# A nanobody against a cyanobacterial PIN-family toxin

The target was the PIN-family toxin component of a toxin-antitoxin system from Cyanophyceae.

Target sequence: MRIVLDVNVWISGLLWRGVPKKLLDLAQDGIVIIVISEPILSELEEVLAREKFQSRMRLLGITTEELMTSASQLSENCIPTSVNVPQLRDPDDAMILGTAIAAKATAIISGDLDLVVLEEFRGIPILTPTSFLANFSG

Starting nanobody, numbered sequentially rather than by an antibody scheme: QVQLVESGGGLVQAGGSLRLSCAASGSTDTIVNMGWYRQAPGKERELVAAINFNLGSIYYADSVKGRFTISRDNAKNTVYLQMNSLKPEDTAVYYCAAYDGYYDVYYWGQGTQVTVSS

Predicted structure:
């Protein structure tokens, strides 16, 4: 089962460890394969450089380099497909969708309002972390 | 742990303008995006506009593009919806929504009525 996480799901799972951390645990255990691409990694690193996240990392005693290494080690890299979605104004959303197409992903994991409103993209469902994790309840 | 308070609704003539605001308070560090939904009588709630707090990206529904503008005051965790060139079909209760990435939950305001008379 191959999934693509949006950048906010990565940040939440890596820094706050809430519900999105459970997705990272599934990947660590080999139950799911998280697929990532260079554009997603680059955006994650850029966002982590912001003071809000740097302050949190100092409190936790971790570095951006350690988090980027963790994200890479939990993931399989792919080259995203170029996509054009007129409903999207954000190139960051296009890179998530393009990565999911290239990866033949089973789901896109996001809580972003403008992604969730699509419900699915070319047969790939867009699910929140909780909605996706409901498949593993038991 | 997050409260959303909307304001700025009211009655306005077609072609007029209103500015809605939504102040987020409480444990807001894990809020990753906010947006505005609207619901007209007998209709389903629809997403009107949204802004991503971490990435800065913005969404608009086709029905409001060019007329509505969403913006954010970073210092106050407040989002605004500037509504220009209002039409009677914009009449609805407008709800602020916020997504918390830690709990993976959505928070909702109580709504503010916008009524556009012809």
């Amino acid at each position: 089962m191959r999934i693509v996480l949006d950048v906010n799901v990565w940040i939440s799972g890596l820094l706050w460890r809430g519900v999105p951390k459970k997705l990272l645990d599934l990947a660590q255990d080999g139950i799911v394969i998280i697929v990532i691409s260079e554009p997603i990694l680059s955006e994650l690193e850029e966002v982590l450089a912001r003071e809000k996240f740097q302050s949190r990392m100092r409190l936790l005693g971790i570095t951006t380099e350690e988090l980027m290494t963790s994200a890479s080690q939990l993931s399989e890299n792919c080259i995203p497909t170029s996509v054009n979605v007129p409903q999207l104004r954000d190139p960051d959303d296009a890179m998530i969708l393009g990565t999911a197409i290239a990866a033949k992903a089973t789901a896109i994991i996001s809580g972003d309002l403008d992604l969730v409103v699509l419900e699915e993209f070319r047969g790939i469902p867009i699910l929140t972390p909780t909605s996706f994790l409901a498949n593993f309840s038991g | 742990q997050v409260q959303l308070v909307e304001s700025g609704g009211g009655l306005v003539q077609a072609g007029g303008s209103l500015r809605l605001s939504c102040a987020a308070s409480g444990s807001t560090d894990t809020i990753v995006n906010m947006g505005w939904y609207r619901q007209a009588p007998g209709k389903e709630r629809e997403l009107v506009a949204a802004i991503n707090f971490n990435l800065g990206s913005i969404y608009y529904a086709d029905s409001v593009k060019g007329r509505f503008t969403i913006s954010r005051d970073n210092a106050k965790n407040t989002v605004y919806l500037q509504m220009n060139s209002l039409k009677p079909e914009d009449t609805a209760v407008y709800y602020c929504a916020a997504y918390d990435g830690y709990y993976d939950v959505y928070y909702w305001g109580q709504g503010t009525q916008v009524t556009v008379s012809s």

All structures and changes in binding were predicted, not measured.

## T30S + G101R

The T30S + G101R variant was predicted to diminish binding sharply relative to the starting design, which remained the reference. In the nanobody, CDR1 Thr30 had rested against target Trp16, while CDR3 Gly101 only grazed target Ser12 and Pro20. The variant had no reliable modelled pose. Serine lacks threonine's methyl group, and arginine may have been too large for the glycine's space, but their effects could not be separated.

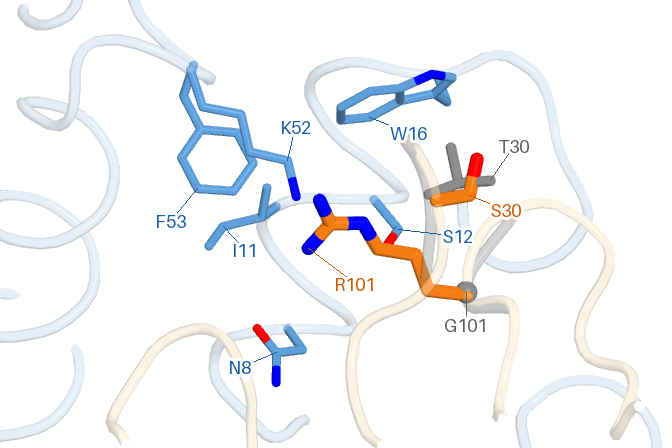
G101R and T30S near target Ser12, Trp16 and Phe53, with old side chains in gray, new ones in orange and target residues in blue. Each close-up shows one of several predicted models, with close polar atoms joined by dashes; only those that persist from model to model count as bonds in the text.

## G35M + F53R

Combining G35M and F53R was predicted to be strongly deleterious, and neither was kept. The nanobody's Gly35, in CDR1, had been just within reach of target Leu113, and its Phe53, in CDR2, had no consistent partner. No clear binding arrangement emerged. Methionine might have crowded Leu113, though the sparse original contacts explained little.

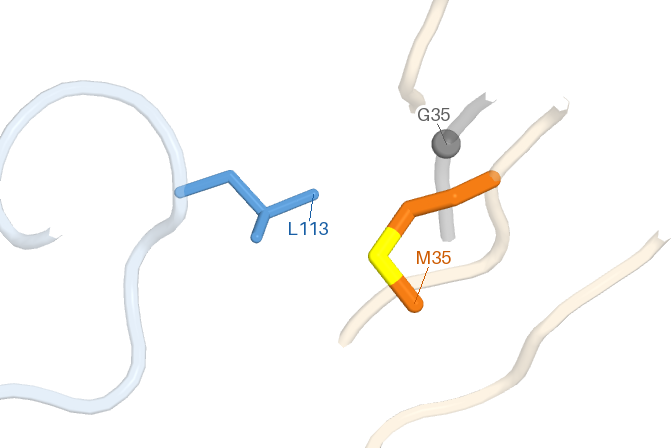
G35M beside target Leu113.

## I58L + D104Q

I58L + D104Q was predicted to destabilize the complex and was set aside. CDR3 Asp104 had hydrogen-bonded to target Thr130, including its backbone, and lain against target Val19 and Pro129. Gln104 touched target Val19, Pro20 and Pro129 but lost those bonds. In CDR2, Ile58 had made no lasting contact, and Leu58 merely brushed target Arg89. The lost bonds were the likelier cause, since a short carboxylate is well suited to accepting hydrogen bonds at the start of a helix.

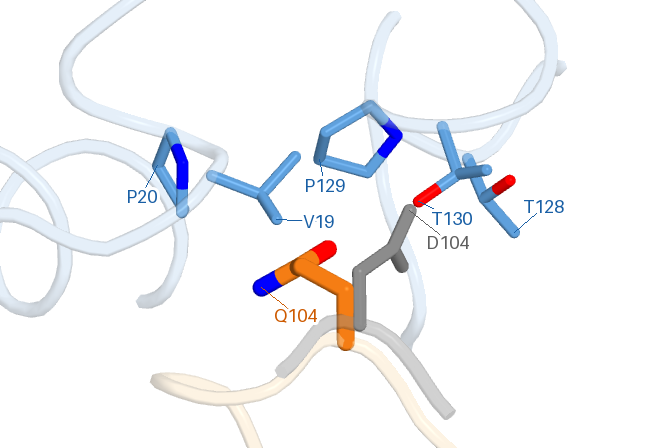
D104Q among target Val19, Pro20, Pro129 and Thr130.

## Y102W + Y106L

The CDR3 replacements Y102W + Y106L were predicted to diminish binding greatly, so the reference stood. The nanobody's Tyr102 had lain along target Trp16 and Gly18, with a main-chain hydrogen bond to target Val19. Its Tyr106 had bonded to the backbone of target Gly111 and touched target Leu113 and Thr128. The variant could not be placed with confidence. Tryptophan may have fitted poorly, and leucine has no side-chain donor to offer Gly111.

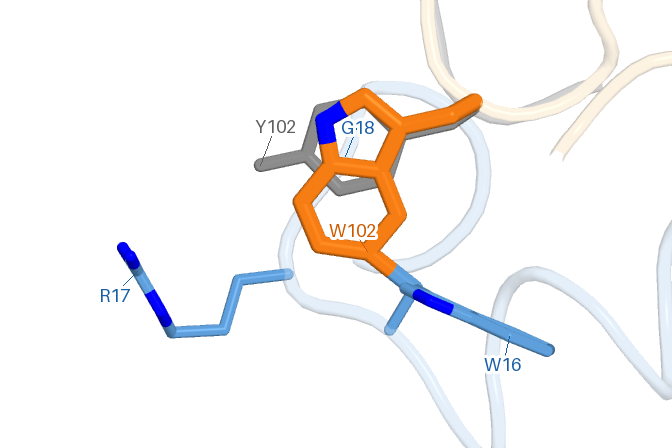
Y102W next to target Trp16, Arg17 and Gly18.

## G101R + Y103F

Pairing G101R with Y103F was predicted to be highly deleterious, and the pair was dropped. Both CDR3 residues had been marginal contacts, Gly101 with target Ser12 and Pro20, and Tyr103 with target Val19. The variant's pose was unresolved. Two poor results with Arg101 suggested that the loop needed glycine's small size or flexibility, although arginine was never tested alone.

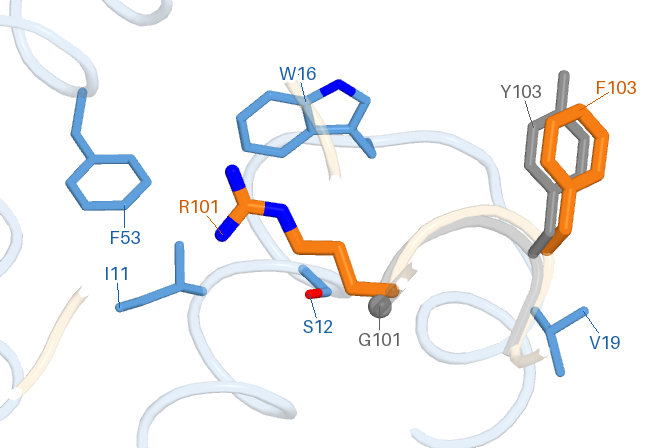
G101R and Y103F near target Ser12, Trp16 and Val19.

## A50V + Y106M

A50V + Y106M was predicted to destabilize the complex severely and was not retained. CDR2 Ala50 and CDR3 Tyr106 had both touched target Leu113, and the variant yielded no dependable pose. Valine's branching may have crowded that leucine. Methionine offered a hydrophobic surface but could not reproduce the tyrosine's hydrogen bond to target Gly111.

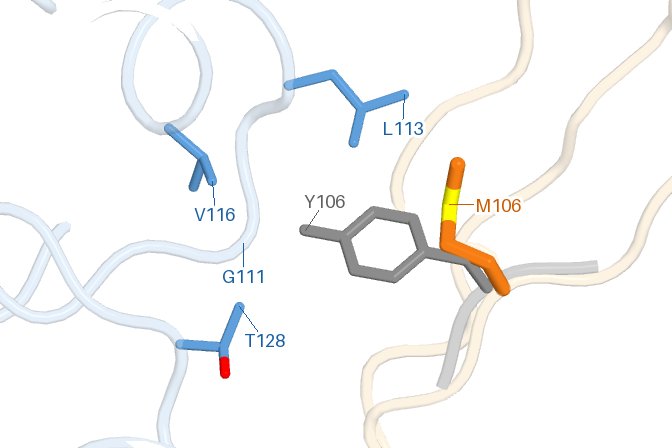
Y106M near target Gly111, Leu113, Val116 and Thr128.

## N54S + Y106F

Together, N54S and Y106F were predicted to diminish binding substantially, leaving the reference unchanged. CDR2 Asn54 had hydrogen-bonded to target Asn8, made a backbone hydrogen bond with target Arg50 and nestled against target Phe53. The variant's position on the target was uncertain. Serine may have been too short for this site, while phenylalanine kept the ring of nanobody Tyr106 but lacked the hydroxyl for bonding to target Gly111.

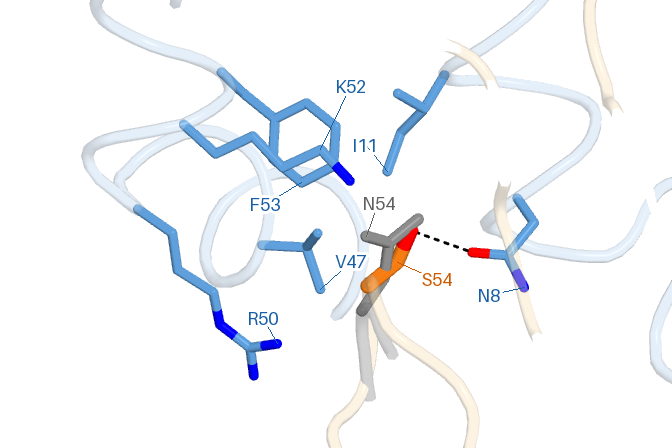
N54S near target Asn8, Arg50, Lys52 and Phe53.

## V32I + Y59K

The V32I + Y59K variant was predicted to be deleterious and was not adopted. CDR1 Ile32 touched target Asn8, as valine had. In CDR2, Tyr59 had covered target Asp114 and Val117, whereas Lys59 lay against target Arg89 and Asp90 and formed salt bridges with target Asp93, Asp112 and Asp114. Nanobody Tyr60 and Asp62 also engaged target Arg89, and nanobody Leu55 gained a backbone hydrogen bond with target Arg50.

Elsewhere, nanobody Asp29 and Asn33 lost their hydrogen bonds to target Lys52 and Asp112, respectively, and framework Leu47 left target Leu113. Lysine complemented the acidic patch, but the new interactions apparently did not repay these losses and the cost of desolvating charges.

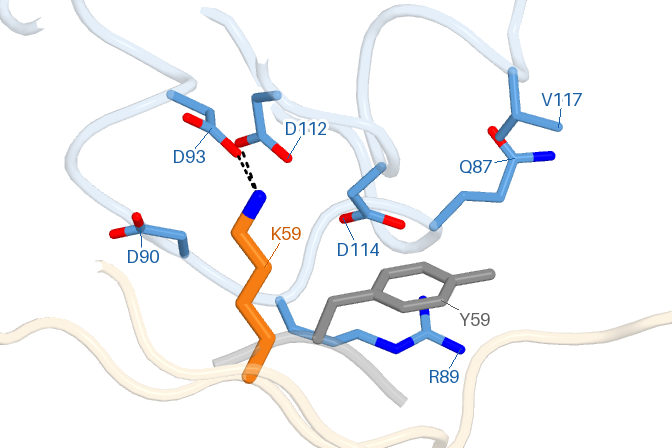
Y59K near target Arg89, Asp90, Asp93, Asp112 and Asp114.

## F53Y + Y99I

F53Y + Y99I was predicted to destabilize the complex markedly, and both replacements were discarded. The nanobody's Phe53 had no regular contact, but CDR3 Tyr99 had lain over target Gly111. No convincing pose was obtained. Glycine leaves the backbone exposed, and a flat ring may cover such a surface better than branched isoleucine does.

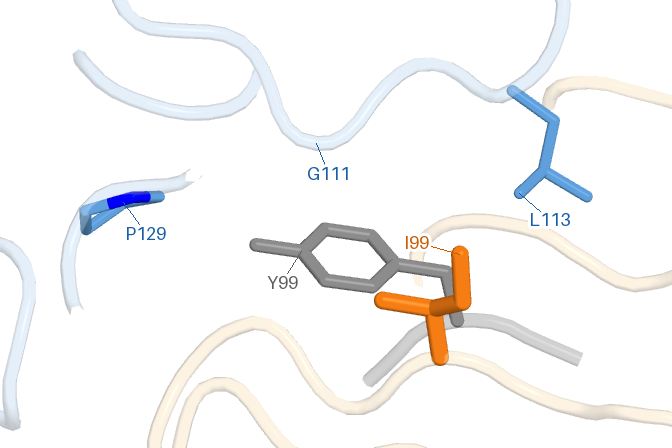
Y99I near target Gly111, Leu113 and Pro129.

## D29Q + N52D

D29Q + N52D was predicted to boost binding, and this variant became the reference. CDR1 Asp29 had made a backbone hydrogen bond with target Lys52, while Gln29 had no persistent contact. CDR2 Asn52 had bonded to target Asn8 and Asp112. Asp52 kept the Asn8 bond but placed a like charge near Asp112.

Those local changes did not explain the gain. Nanobody Asn54 acquired a hydrogen bond to target Lys52, which may have contributed, but neither replacement could be credited individually.

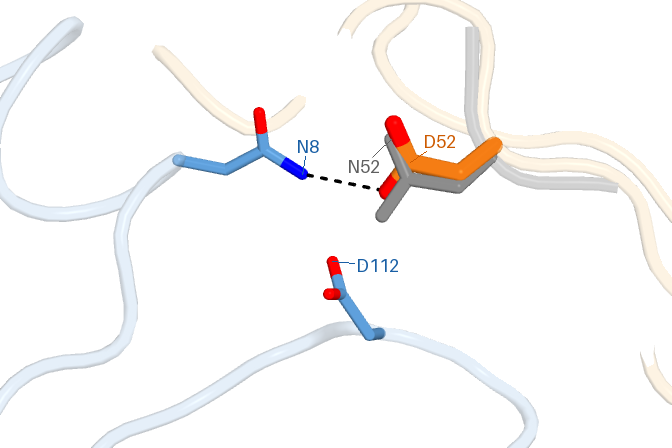
N52D beside target Asn8 and Asp112.

## N54S + Y99G

Against the new reference, N54S + Y99G was predicted to be very deleterious and was rejected. The nanobody's Asn54 had linked target Asn8, Arg50, Lys52 and Phe53, and its Tyr99 had covered target Gly111. The variant lacked a well-defined pose. Shortening one side chain and removing the other probably weakened both regions, consistent with the earlier variants at these positions.

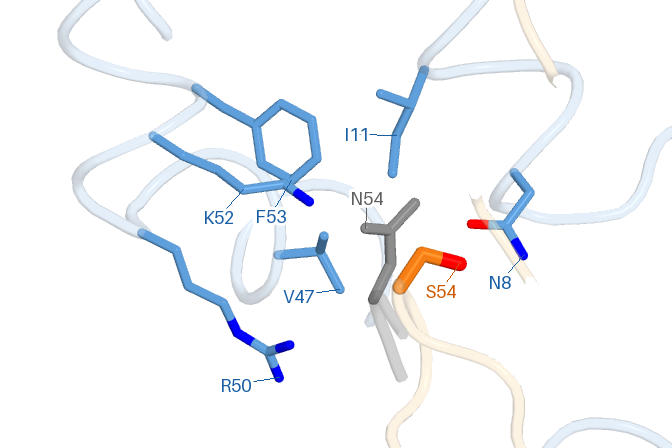
N54S near target Asn8, Arg50, Lys52 and Phe53, with the variant laid onto the earlier design's pose.

## G56D + Y106H

The G56D + Y106H variant was predicted to stabilize the complex and was carried forward as the reference. CDR2 Gly56 had lacked a stable partner, whereas Asp56 formed a salt bridge with target Arg50. CDR3 His106 preserved the hydrogen bond to the backbone of target Gly111 and sat against that residue instead of target Leu113 and Thr128. Nanobody Phe53 gained a backbone hydrogen bond with target Lys52, and nanobody Ala97 met target Leu113 as framework Tyr37 lost contact with it.

Unlike leucine, methionine and phenylalanine, histidine has a side-chain donor, which may explain why it was tolerated. The benefit could have come from either replacement or both.

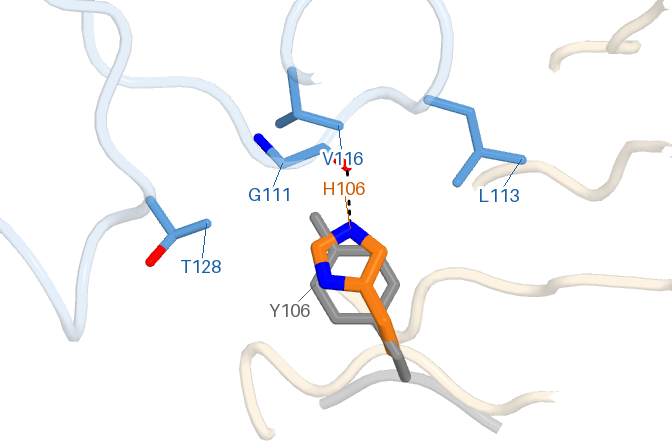
Y106H near target Gly111, Leu113, Val116 and Thr128.

## F53E + D104L

F53E + D104L was predicted to diminish binding steeply and went no further. Nanobody Glu53 lost the backbone hydrogen bond that phenylalanine had made with target Lys52. The pose shifted, and nanobody Leu104 lay against target Asn8 and Ile11, away from the aspartate's partners Val19, Pro129 and Thr130. Nanobody Ala97 also left target Leu113, and nanobody Tyr102 left target Arg17 and Gly18. Leucine cannot reproduce the carboxylate's hydrogen bonds, so CDR3 may have lost an anchor.

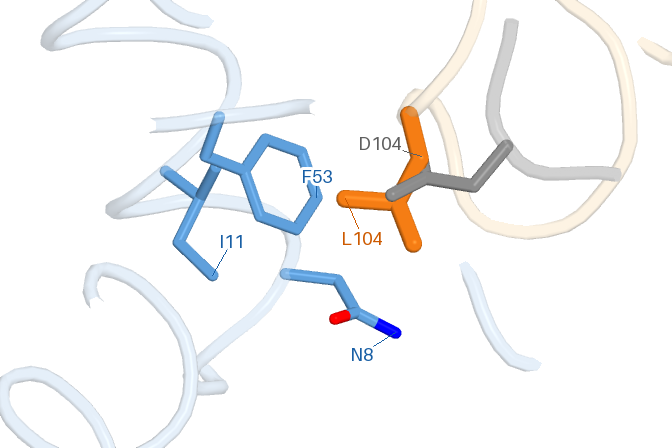
D104L near target Asn8, Ile11 and Phe53, with the old binder laid onto the new pose.

## S57A + Y99F

Although chemically modest, S57A + Y99F was predicted to destabilize the complex greatly, and the reference was retained. CDR2 Ser57 had hydrogen-bonded to target Asp90, and CDR3 Tyr99 had rested on target Gly111. The variant could not be positioned reliably. Each replacement removed a hydroxyl. Serine's had an evident partner, but a role for tyrosine's could not be excluded, so a ring alone might not suffice at position 99.

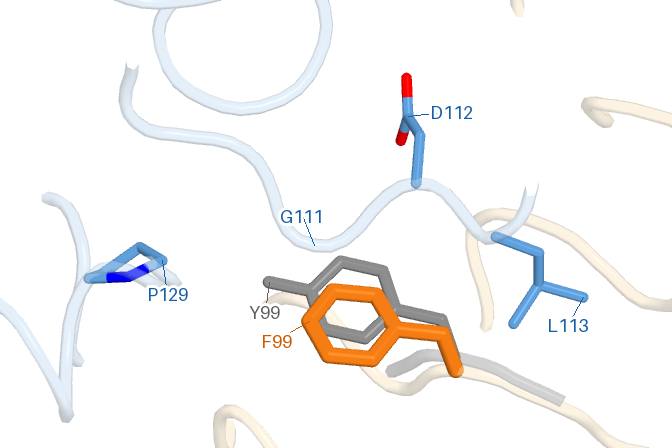
Y99F near target Gly111, Asp112, Leu113 and Pro129, with the variant laid onto the earlier design's pose.

## N33T + L55I

The combination N33T + L55I was predicted to be deleterious and was left out. CDR1 Asn33 had hydrogen-bonded to target Asp112, whereas Thr33 touched target Leu113. In CDR2, Leu55 had contacted target Val7, while Ile55 met target Val47. Framework Tyr37 regained contact with target Leu113. The added hydrophobic contact apparently did not compensate for the lost hydrogen bond, the altered fit at position 55, or both.

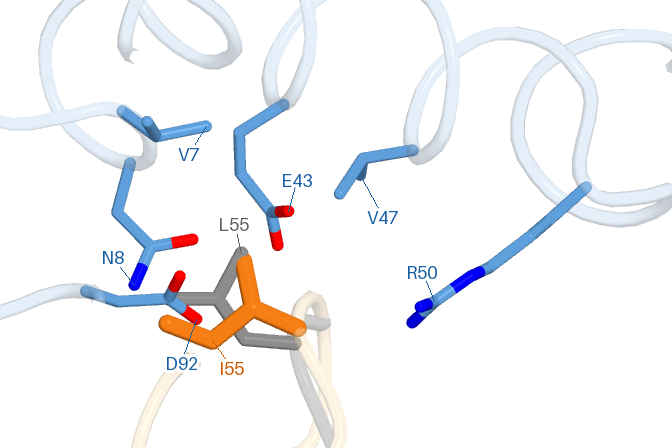
L55I among target Val7, Glu43, Val47 and Asp92.

## A97W + Y99T

A97W + Y99T was predicted to diminish binding drastically, and neither replacement was taken up. In CDR3, Ala97 had touched target Leu113 and Tyr99 had covered target Gly111. Modelling gave no trustworthy arrangement for the variant. Tryptophan may have overfilled the space beside Leu113, while threonine offered a hydroxyl without tyrosine's reach or flat surface.

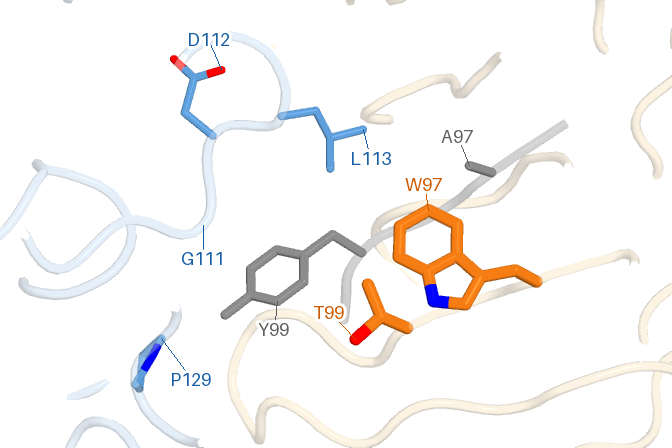
Y99T and A97W near target Gly111, Asp112, Leu113 and Pro129.

## N54K + D104K

N54K + D104K was predicted to be severely deleterious, so the reference was kept. The nanobody's Asn54 had hydrogen-bonded to target Asn8, Arg50 and Lys52, and its Asp104 to target Thr130. The variant's binding mode remained undetermined. Lys54 would bring positive charge near the target's basic Arg50 and Lys52, and Lys104 could not accept hydrogen bonds through its side chain as aspartate had.

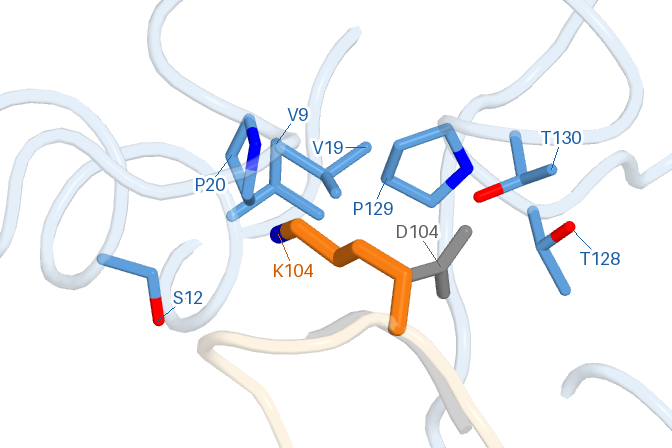
D104K near target Val19, Pro20, Pro129 and Thr130, with the variant laid onto the earlier design's pose.

## The final design and what the target favored

The best design carried D29Q + N52D + G56D + Y106H. It was predicted to boost binding greatly over the starting nanobody, and its interface was modelled with confidence.

Final sequence: QVQLVESGGGLVQAGGSLRLSCAASGSTQTIVNMGWYRQAPGKERELVAAIDFNLDSIYYADSVKGRFTISRDNAKNTVYLQMNSLKPEDTAVYYCAAYDGYYDVHYWGQGTQVTVSS

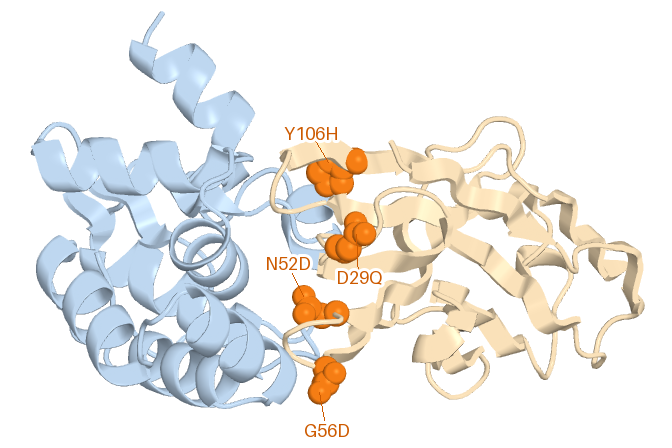
The whole final complex, with the target in pale blue, the binder in pale orange and the side chains that differ from the start as orange spheres.

Because replacements came in pairs, the preferences at individual positions were inferences. In CDR1 and CDR2, the predictions favored short polar side chains: Asn33 facing target Asp112, Asp52 facing target Asn8, Asn54 between target Asn8 and Lys52, Asp56 pairing with target Arg50, and Ser57 bonding to target Asp90.

In CDR3, they favored Asp104 as an acceptor for target Thr130, a ring with a hydrogen-bond donor at position 106 for target Gly111, Tyr99 over the same glycine, and Tyr102 along target Trp16 to Val19. Target Leu113 was met by the nanobody's small Ala50 and Ala97 and its framework Leu47.

The predictions disfavored variants that added bulk at nanobody positions 35, 50, 97 or 101, put a nonpolar residue at 106, or replaced Asn54, Tyr99 or Asp104. Every variant introducing lysine or arginine was predicted to diminish binding, even one that formed new salt bridges. Overall, the predictions favored adding a complementary charge beside target Arg50 while preserving the hydrogen bonds to target Asn8, Gly111 and Thr130.